Side-chain chemistry of a minibinder against XisI

This site on the bacterial XisI protein presents a mixed chemical problem: acidic side chains, an arginine and exposed loop backbone lie alongside aromatic and aliphatic patches. A binder has to cover nonpolar surface while compensating any polar group that it takes away from water. All structures here are computed, and each outcome reflects a prediction of interface quality rather than a measurement.

Target sequence: MDKMILYRQNIKRILEEYACLSTGEQEVEAQLSFDDEHGHYQLMHVGWQKQHRVYGSVIHMDLKDGKVWIQHNGTEADLAEELMAAGVAREDIVLGFRSPAVRQFTGYAAA

Starting minibinder, 67 residues: RRRIFFYNPKLKRRLIRRAYRYLLDFINGKPTLNPKYKTPEAFLRAFLKQELYSDELIFLVIRYIKR

Predicted complex (target, then binder):
């Protein structure tokens, strides 16, 4: 199987698992957005918690230049470890939410 | 497996305050409540993996470790 096909499948599976988790609020929806053409994959929460608007990205990952970029992690989970457990090589993971200067210290790819 | 979502501003603020407390304790040589922060490298690794902690805080930790 092509590495890129495997990585795409791993990203989608992880996002689908998080989308299935209970939000604890009946008026908050989990919405998946998968753009295979551009390699953008996102889970959003959209809704209301009493009088407060819930709207935003929960997790955003890109498949970009042969690597998985964690662009946003709005959870306490270690998504890089979950990606590696799924079969993504450490050298193919970028913590995209870190500046380029900080990425050299992460132990993952800088780009 | 419990999942915490940081769009909850009350929870987010609490977690940020706790992270700064851990940093201050670490800098001052105080014991931490979390044993995985026993070494400078373990402390840095924990902070690098969580987006909640800013790059500014990360650089403070790096400067402290490199002394």
């Amino acid at each position: 199987m092509d590495k890129m096909i495997l990585y795409r499948q791993n990203i989608k599976r992880i996002l689908e698992e998080y989308a299935c988790l209970s939000t604890g609020e009946q008026e908050v929806e989990a919405q998946l957005s998968f753009d295979d053409e551009h390699g953008h994959y996102q889970l959003m929460h959209v809704g209301w918690q009493k009088q407060h608007r819930v709207y935003g990205s929960v997790i955003h990952m890109d498949l970009k230049d042969g690597k998985v970029w964690i662009q946003h992690n709005g959870t306490e989970a270690d998504l890089a470890e979950e990606l590696m457990a799924a079969g993504v090589a450490r050298e193919d993971i970028v913590l995209g939410f870190r500046s380029p200067a900080v990425r050299q210290f992460t132990g993952y790819a800088a780009a | 497996r419990r999942r915490i979502f940081f769009y909850n501003p009350k929870l987010k603020r609490r977690l940020i305050r706790r992270a700064y407390r851990y940093l201050l304790d670490f800098i001052n040589g105080k014991p931490t409540l979390n044993p995985k922060y026993k070494t400078p490298e373990a402390f840095l690794r924990a902070f690098l993996k969580q987006e909640l902690y800013s790059d500014e805080l990360i650089f403070l930790v790096i400067r402290y470790i490199k002394r």

The binder's N-terminal loop initially lies along target residues Gly74 to Glu76. Its second helix, third helix and connecting loop gather around target Arg98 and the nearby Val102, Phe105 and Thr106. Each variant is made from, and compared with, the working design, meaning the best design so far.

In the p.Phe47Tyr/p.Tyr53Thr/p.Lys66Gln variant, predicted recognition of the target is much poorer. Binder Phe47 in helix 2 and Tyr53 in the following loop originally hydrogen-bond to target Arg98 through their backbones, while Lys66 in helix 3 grazes target Phe105. The variant cannot be placed reliably on the target, and the loss cannot be assigned to any one substitution.

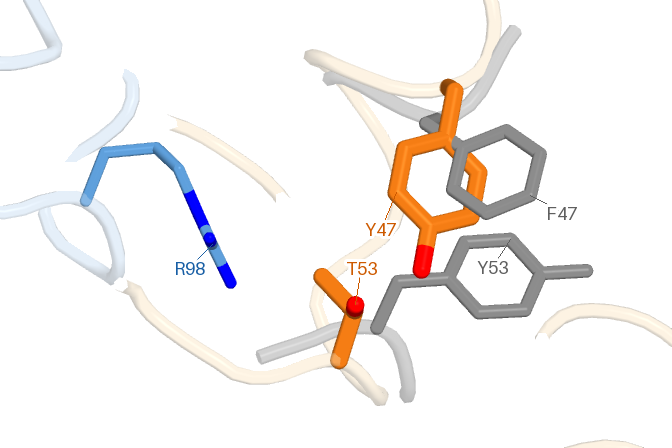
Binder p.Tyr53Thr and p.Phe47Tyr beside target Arg98, with old side chains gray, new ones orange and target residues blue. In every panel, a dashed line is a polar contact in that particular model; the discussion ignores those that don't recur across predictions.

Carrying p.Leu48Val/p.Phe59Met, the modelled complex appears far more stable than the working design. In helix 2, Val48 keeps leucine's backbone hydrogen bond to target Arg98 and its contact with Thr106, but gives up Phe105. In helix 3, Met59 rests against target Val102 as phenylalanine did. Binder Gln50 also loses a hydrogen bond to the target Glu76 backbone, so the contacts do not readily explain the gain. Both substitutions are carried forward.

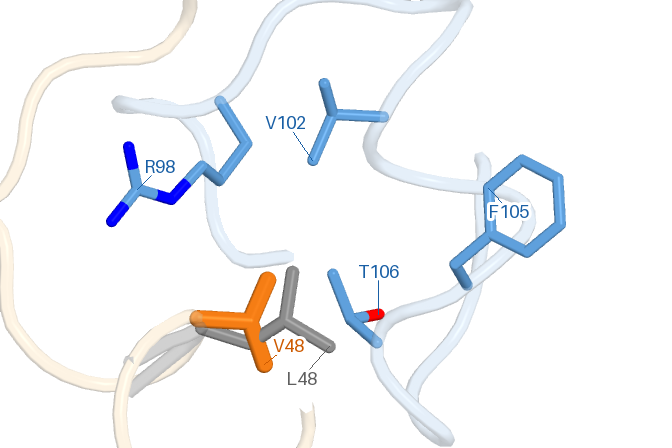
Binder p.Leu48Val among target Arg98, Val102, Phe105 and Thr106.

Owing to p.Phe5Asn/p.Tyr7His/p.Leu44Ser, the complex is predicted to weaken sharply. In the working design, loop residue Phe5 leans on target Glu76, Tyr7 has no consistent partner, and Leu44 in helix 2 just reaches target Phe105. No dependable arrangement emerges for the variant. Making all three side chains smaller and more polar may remove support for the binder's own shape.

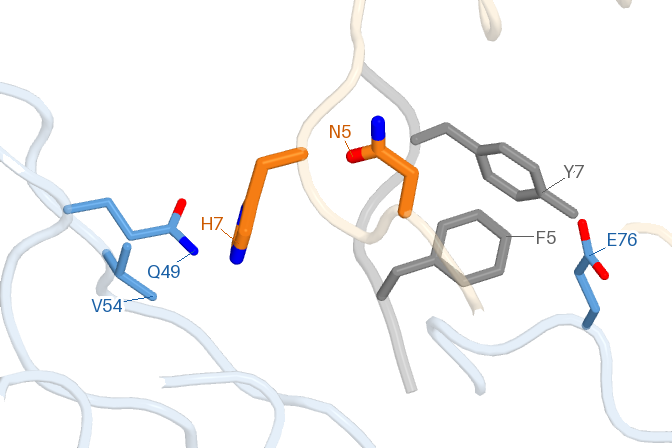
Binder p.Tyr7His and p.Phe5Asn, overlaid on the earlier pose, near target Gln49, Val54 and Glu76.

For p.Phe5Thr/p.Val48Asp, the prediction reads: probably a much worse binder. Phe5 had contacted target Glu76, and Val48 target Thr106 and Arg98, but the variant's placement is too uncertain to assign new contacts. A carboxylate in the largely nonpolar surroundings of position 48 is a plausible cost, although losing the ring at position 5 could also matter.

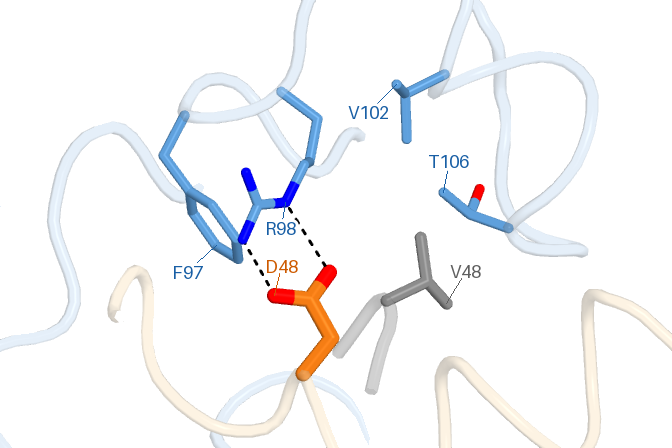
Binder p.Val48Asp with target Phe97, Arg98, Val102 and Thr106.

Given p.Val48Phe, the model would expect greatly diminished binding. Phenylalanine preserves the backbone bond to target Arg98 and the contact with Thr106, and it adds Phe105. Touching more of the target therefore need not mean fitting it better. The large, rigid ring may be hard to accommodate where valine sits comfortably.

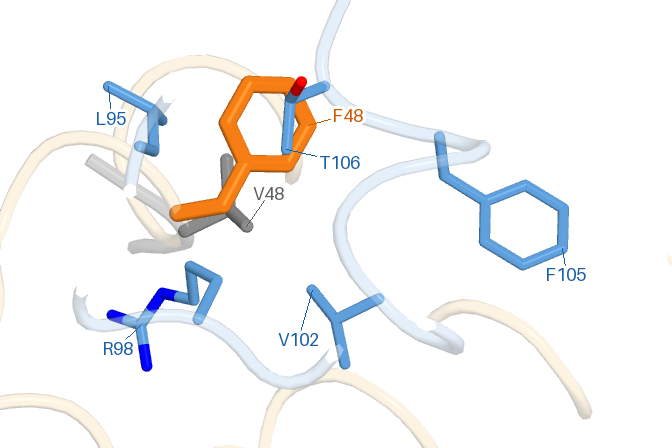
Binder p.Val48Phe among target Leu95, Arg98, Val102, Phe105 and Thr106.

The p.Glu51Leu/p.Ser54Asn variant's affinity is estimated to be far lower than that of the working design. In the connecting loop, Glu51 lies against target His72 and Phe97 and hydrogen-bonds to His72 and the Asn73 backbone, whereas binder Ser54 only brushes target Arg98. The variant has no trustworthy binding geometry. Leucine cannot form side-chain hydrogen bonds, which makes it the likelier cause.

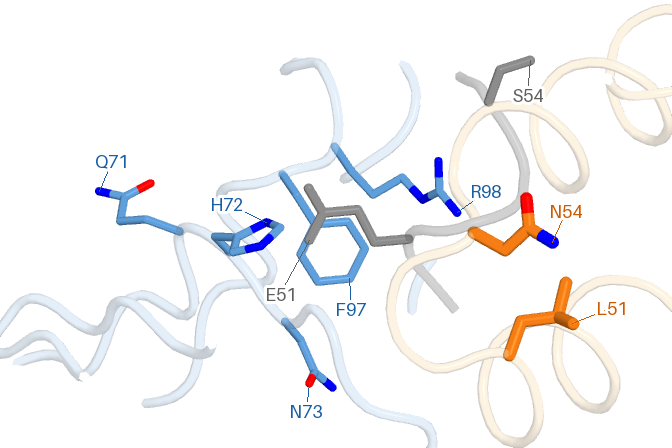
Binder p.Glu51Leu and p.Ser54Asn, overlaid on the earlier pose, near target His72, Asn73, Phe97 and Arg98.

In the p.Glu51Tyr/p.Tyr53Trp/p.Asp55Val variant, recognition is computed to be much poorer. Besides Glu51 and Tyr53, this replaces Asp55 of helix 3, which forms a salt bridge with target Arg98 and hydrogen bonds with Ser99. The model cannot settle on a complex. Removing two well-paired carboxylates while enlarging the loop's side chains is a reasonable explanation, though the effects cannot be separated.

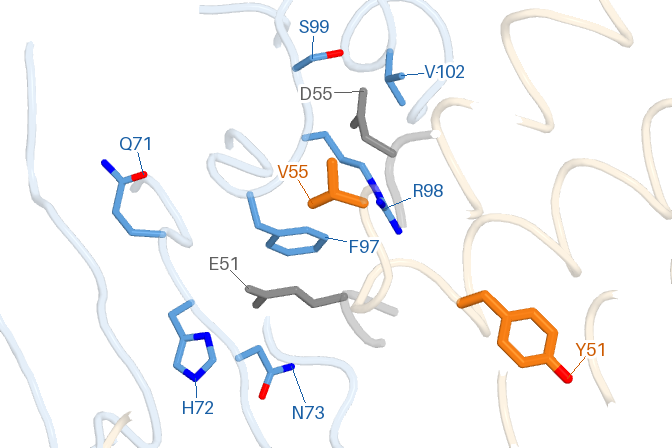
Binder p.Glu51Tyr and p.Asp55Val, overlaid on the earlier pose, near target His72, Phe97, Arg98 and Ser99.

Carrying p.Arg2His, the predicted complex appears more stable than the working design. Arginine in the N-terminal loop contacts target Tyr18 and pairs with Glu82. Histidine gives up that salt bridge, keeps Tyr18 and adds target Ala77. A compact ring may suit this surface better than a long, flexible chain whose ion pair competes with water. His2 joins the working design.

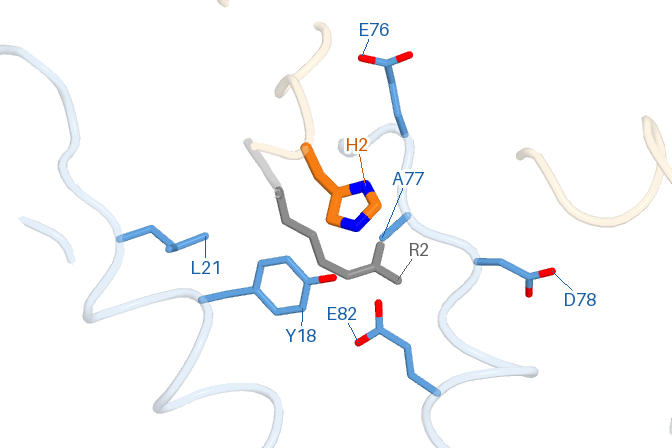
Binder p.Arg2His with target Tyr18, Ala77 and Glu82.

Owing to p.Lys49Arg/p.Gln50Met/p.Ile62Val, the modelled complex weakens. Arg49 in helix 2 retains the salt bridges to target Asp78 and Glu81 but leaves Tyr108. In the loop, Met50 keeps its backbone bond to target Arg98 and cannot reproduce glutamine's side-chain bond to the Glu76 backbone. Val62 in helix 3 still meets target Phe105. The missing bond may contribute, as may contacts lost at binder positions 2, 4 and 5.

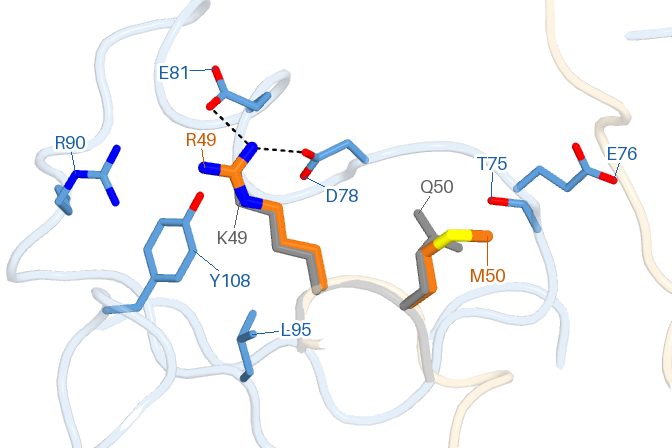
Binder p.Lys49Arg and p.Gln50Met near target Glu76, Asp78, Glu81 and Tyr108.

The computed verdict on p.His2Ile/p.Gln50Asp/p.Ile62Val is that it probably binds much worse. Ile2 keeps target Tyr18 and Ala77 and adds Thr75, while Val62 stays against target Phe105. Asp50 loses the bond to the target Glu76 backbone and brings negative charge toward an acidic loop. Both replacements of Gln50 thus drop the same bond, but both come with p.Ile62Val, so its importance remains an inference.

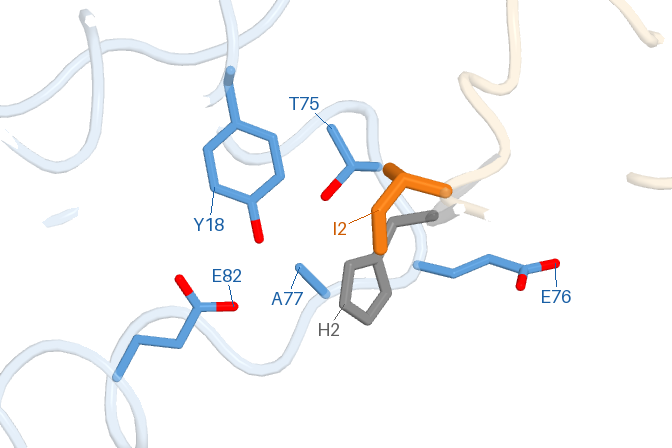
Binder p.His2Ile beside target Tyr18, Thr75 and Ala77.

Given p.Val48Glu, binding is expected to be greatly diminished. Glutamate maintains the contacts with target Arg98 and Thr106 and adds a hydrogen bond to the Gly107 backbone, while binder Arg45 gains one to the target Phe105 backbone. These bonds apparently fail to repay the cost of stripping water from a charged group, a reading consistent with the earlier Asp48 variant.

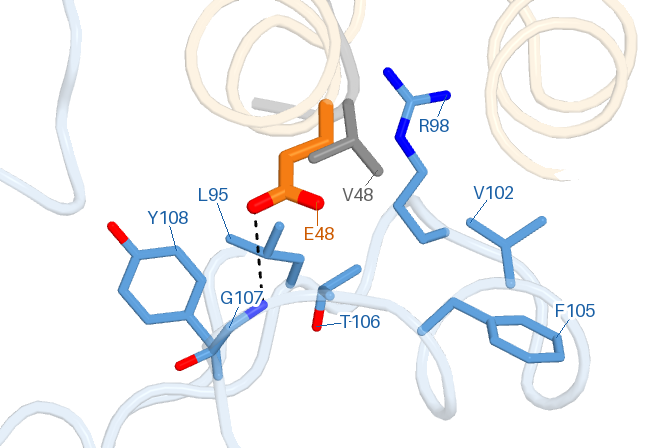
Binder p.Val48Glu among target Arg98, Phe105, Thr106 and Gly107.

The affinity of p.Phe5Tyr/p.Phe47Arg/p.Tyr53Thr is estimated to be far below that of the working design. Tyr5 repeats phenylalanine's contacts with target Gly74, Thr75 and Glu76, and Arg47 and Thr53 retain the backbone bonds to target Arg98. Binder His2 parts from target Tyr18, but that hardly accounts for so large a drop.

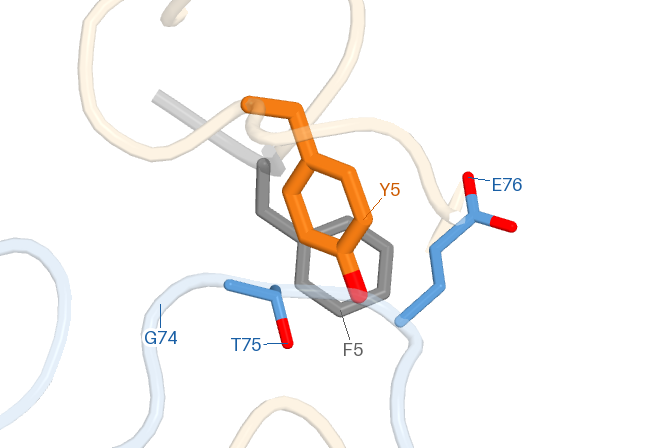
Binder p.Phe5Tyr along target Gly74, Thr75 and Glu76.

In the p.Arg3Tyr variant, predicted recognition is intact, at about the same level. This loop position loses its salt bridge and a hydrogen bond to target Glu76, yet still lies against that residue and pairs with it backbone to backbone. The charge therefore seems dispensable. With no clear gain, the working design keeps Arg3.

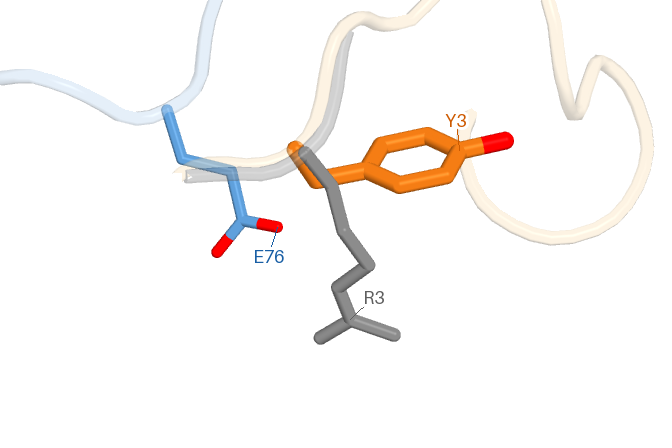
Binder p.Arg3Tyr beside target Glu76.

Carrying p.Arg3Tyr/p.Phe47Leu/p.Val48Ile, the computed complex appears more stable than the working design. Tyr3 holds target Glu76 through backbone bonds and packing, and Leu47 loses the backbone bond to target Arg98. Ile48 keeps its own bond to Arg98 and extends its packing from target Thr106 to Val102 and Phe105. Isoleucine branches near the backbone like valine, and its extra carbon may fill the patch without phenylalanine's bulk. Its contribution is not isolated, and all three substitutions are carried forward.

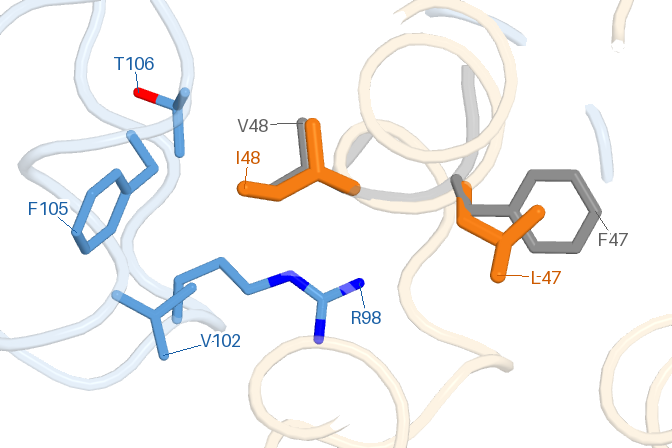
Binder p.Val48Ile and p.Phe47Leu with target Arg98, Val102, Phe105 and Thr106.

Owing to p.Glu51Trp/p.Ile58Leu, the complex is expected to weaken. Trp51 still covers target His72 and Phe97 but lacks glutamate's hydrogen bonds to His72 and the Asn73 backbone. Leu58 in helix 3 meets target Arg98 just as isoleucine did. This suggests that packing alone cannot replace the polar interactions at position 51.

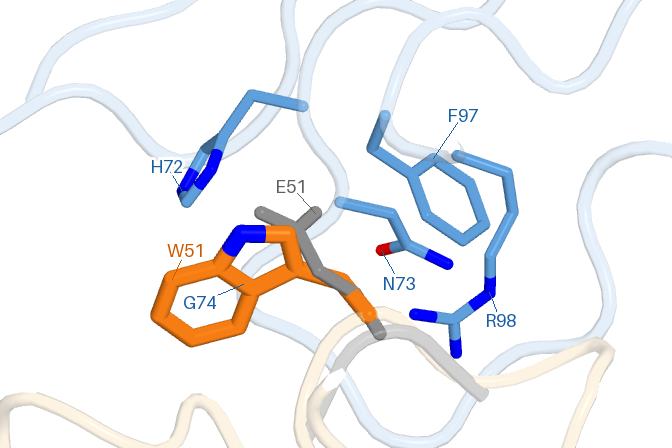
Binder p.Glu51Trp near target His72, Asn73 and Phe97.

The prediction marks p.His2Arg/p.Tyr7Gln/p.Lys49Arg as probably a worse binder. His2 had rested on target Tyr18, Glu76 and Ala77, whereas Arg2 finds no lasting partner. Tyr7, which in the working design hydrogen-bonds to target His45 and contacts target Gln49 and Val54, becomes a glutamine that only skims Val54. Binder Phe6 loses its packing too. Since Arg49 preserves both salt bridges, a loosened N-terminal loop is the more visible explanation.

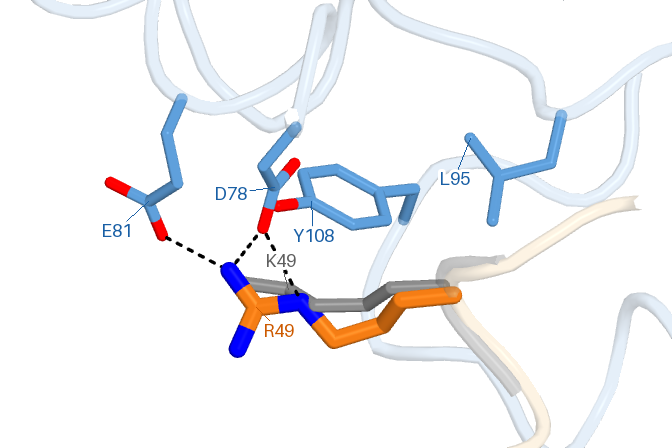
Binder p.Lys49Arg with target Asp78, Glu81, Leu95 and Tyr108.

Given p.Glu51Thr, the model would expect diminished binding. Threonine contacts target His72 and Phe97 and bonds to the Asn73 backbone, but the hydrogen bond to His72 disappears. Binder Tyr3 and Phe5 also lose their backbone pairing with target Glu76 and Gly74. Glutamate's reach may let it satisfy His72 without disturbing the N-terminal loop.

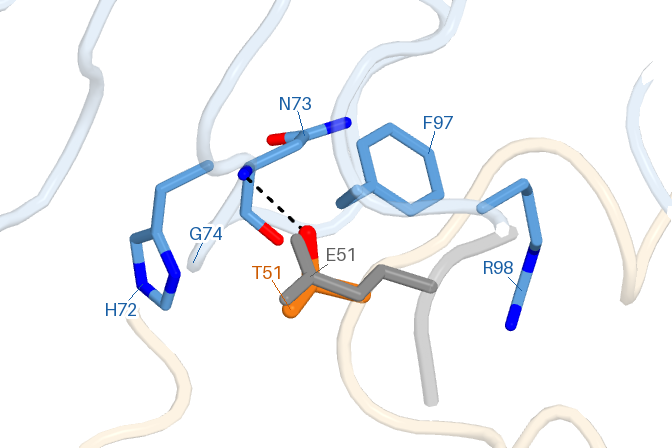
Binder p.Glu51Thr near target His72, Asn73, Gly74 and Phe97.

The p.Lys49Ser variant's affinity is estimated to be lower than that of the working design. Lysine bridges target Asp78 and Glu81, while serine offers only a hydrogen bond to Asp78. Binder Lys66 also slips off target Phe105. This single substitution argues for a long, positively charged side chain facing the acidic pair.

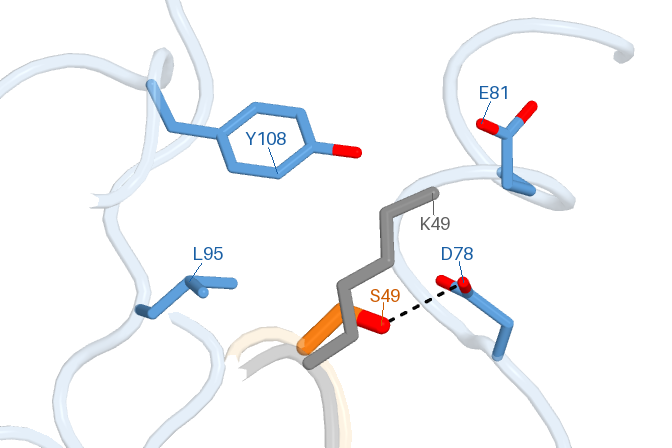
Binder p.Lys49Ser facing target Asp78 and Glu81.

In the p.His2Arg/p.Tyr3Arg/p.Phe6Tyr variant, modelled recognition is poorer. Arg2 abandons histidine's contacts and scarcely reaches target Leu21, and Arg3 moves from target Glu76 to Tyr18, Leu21 and Glu82. Tyr6 leaves target Val54 and Gly56 for Gly74 to Glu76, taking over the Gly74 backbone bond from binder Phe5. The loop seems to slide by one residue, and its new contacts apparently do not make up for the old ones.

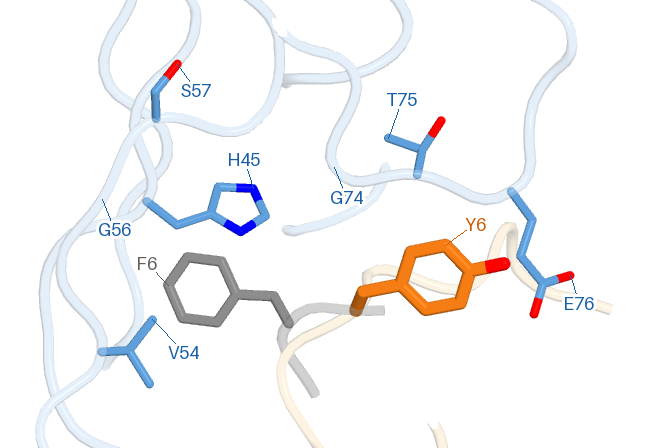
Binder p.Phe6Tyr among target Val54, Gly56, Gly74, Thr75 and Glu76.

The best design overall carries p.Arg2His/p.Arg3Tyr/p.Phe47Leu/p.Leu48Ile/p.Phe59Met. It is predicted to bind far better than the start, and its interface is modelled with confidence.

Final sequence: RHYIFFYNPKLKRRLIRRAYRYLLDFINGKPTLNPKYKTPEAFLRALIKQELYSDELIMLVIRYIKR

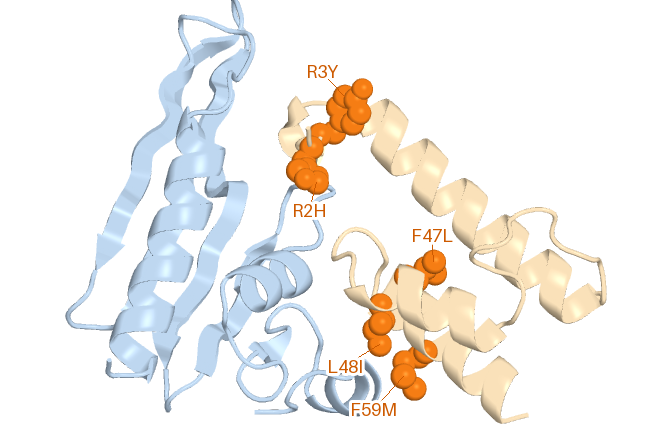
The whole final complex, with the target pale blue, the binder pale orange and side chains that differ from the start as orange spheres.

The predictions favor a binder that sets well-matched polar groups around a modest hydrophobic contact. Position 48 does best with a branched aliphatic residue, valine or isoleucine, the latter reaching target Val102 and Phe105 as well as Thr106. Phenylalanine and acids fare badly there. The best-supported polar choices are Lys49 opposite target Asp78 and Glu81, and Glu51 against target His72, Asn73 and Phe97. Gln50, bonded to the target Glu76 backbone, and Asp55, paired with target Arg98 and Ser99, also look worth keeping, although that evidence comes from combined substitutions. Around them, the backbone at positions 48, 50 and 53 holds target Arg98, while Ile58, Met59 and Ile62 cover target Arg98, Val102 and Phe105, respectively.

In the N-terminal loop, the predictions favor histidine over arginine at position 2 and accept arginine or tyrosine at position 3. The preferred arrangement pairs the backbone at positions 3 and 5 with target Glu76 and Gly74 and retains the aromatic Phe5, Phe6 and Tyr7. Across the site, the predictions discourage trading a matched polar group for bulk, or choosing a side chain merely because it adds contacts.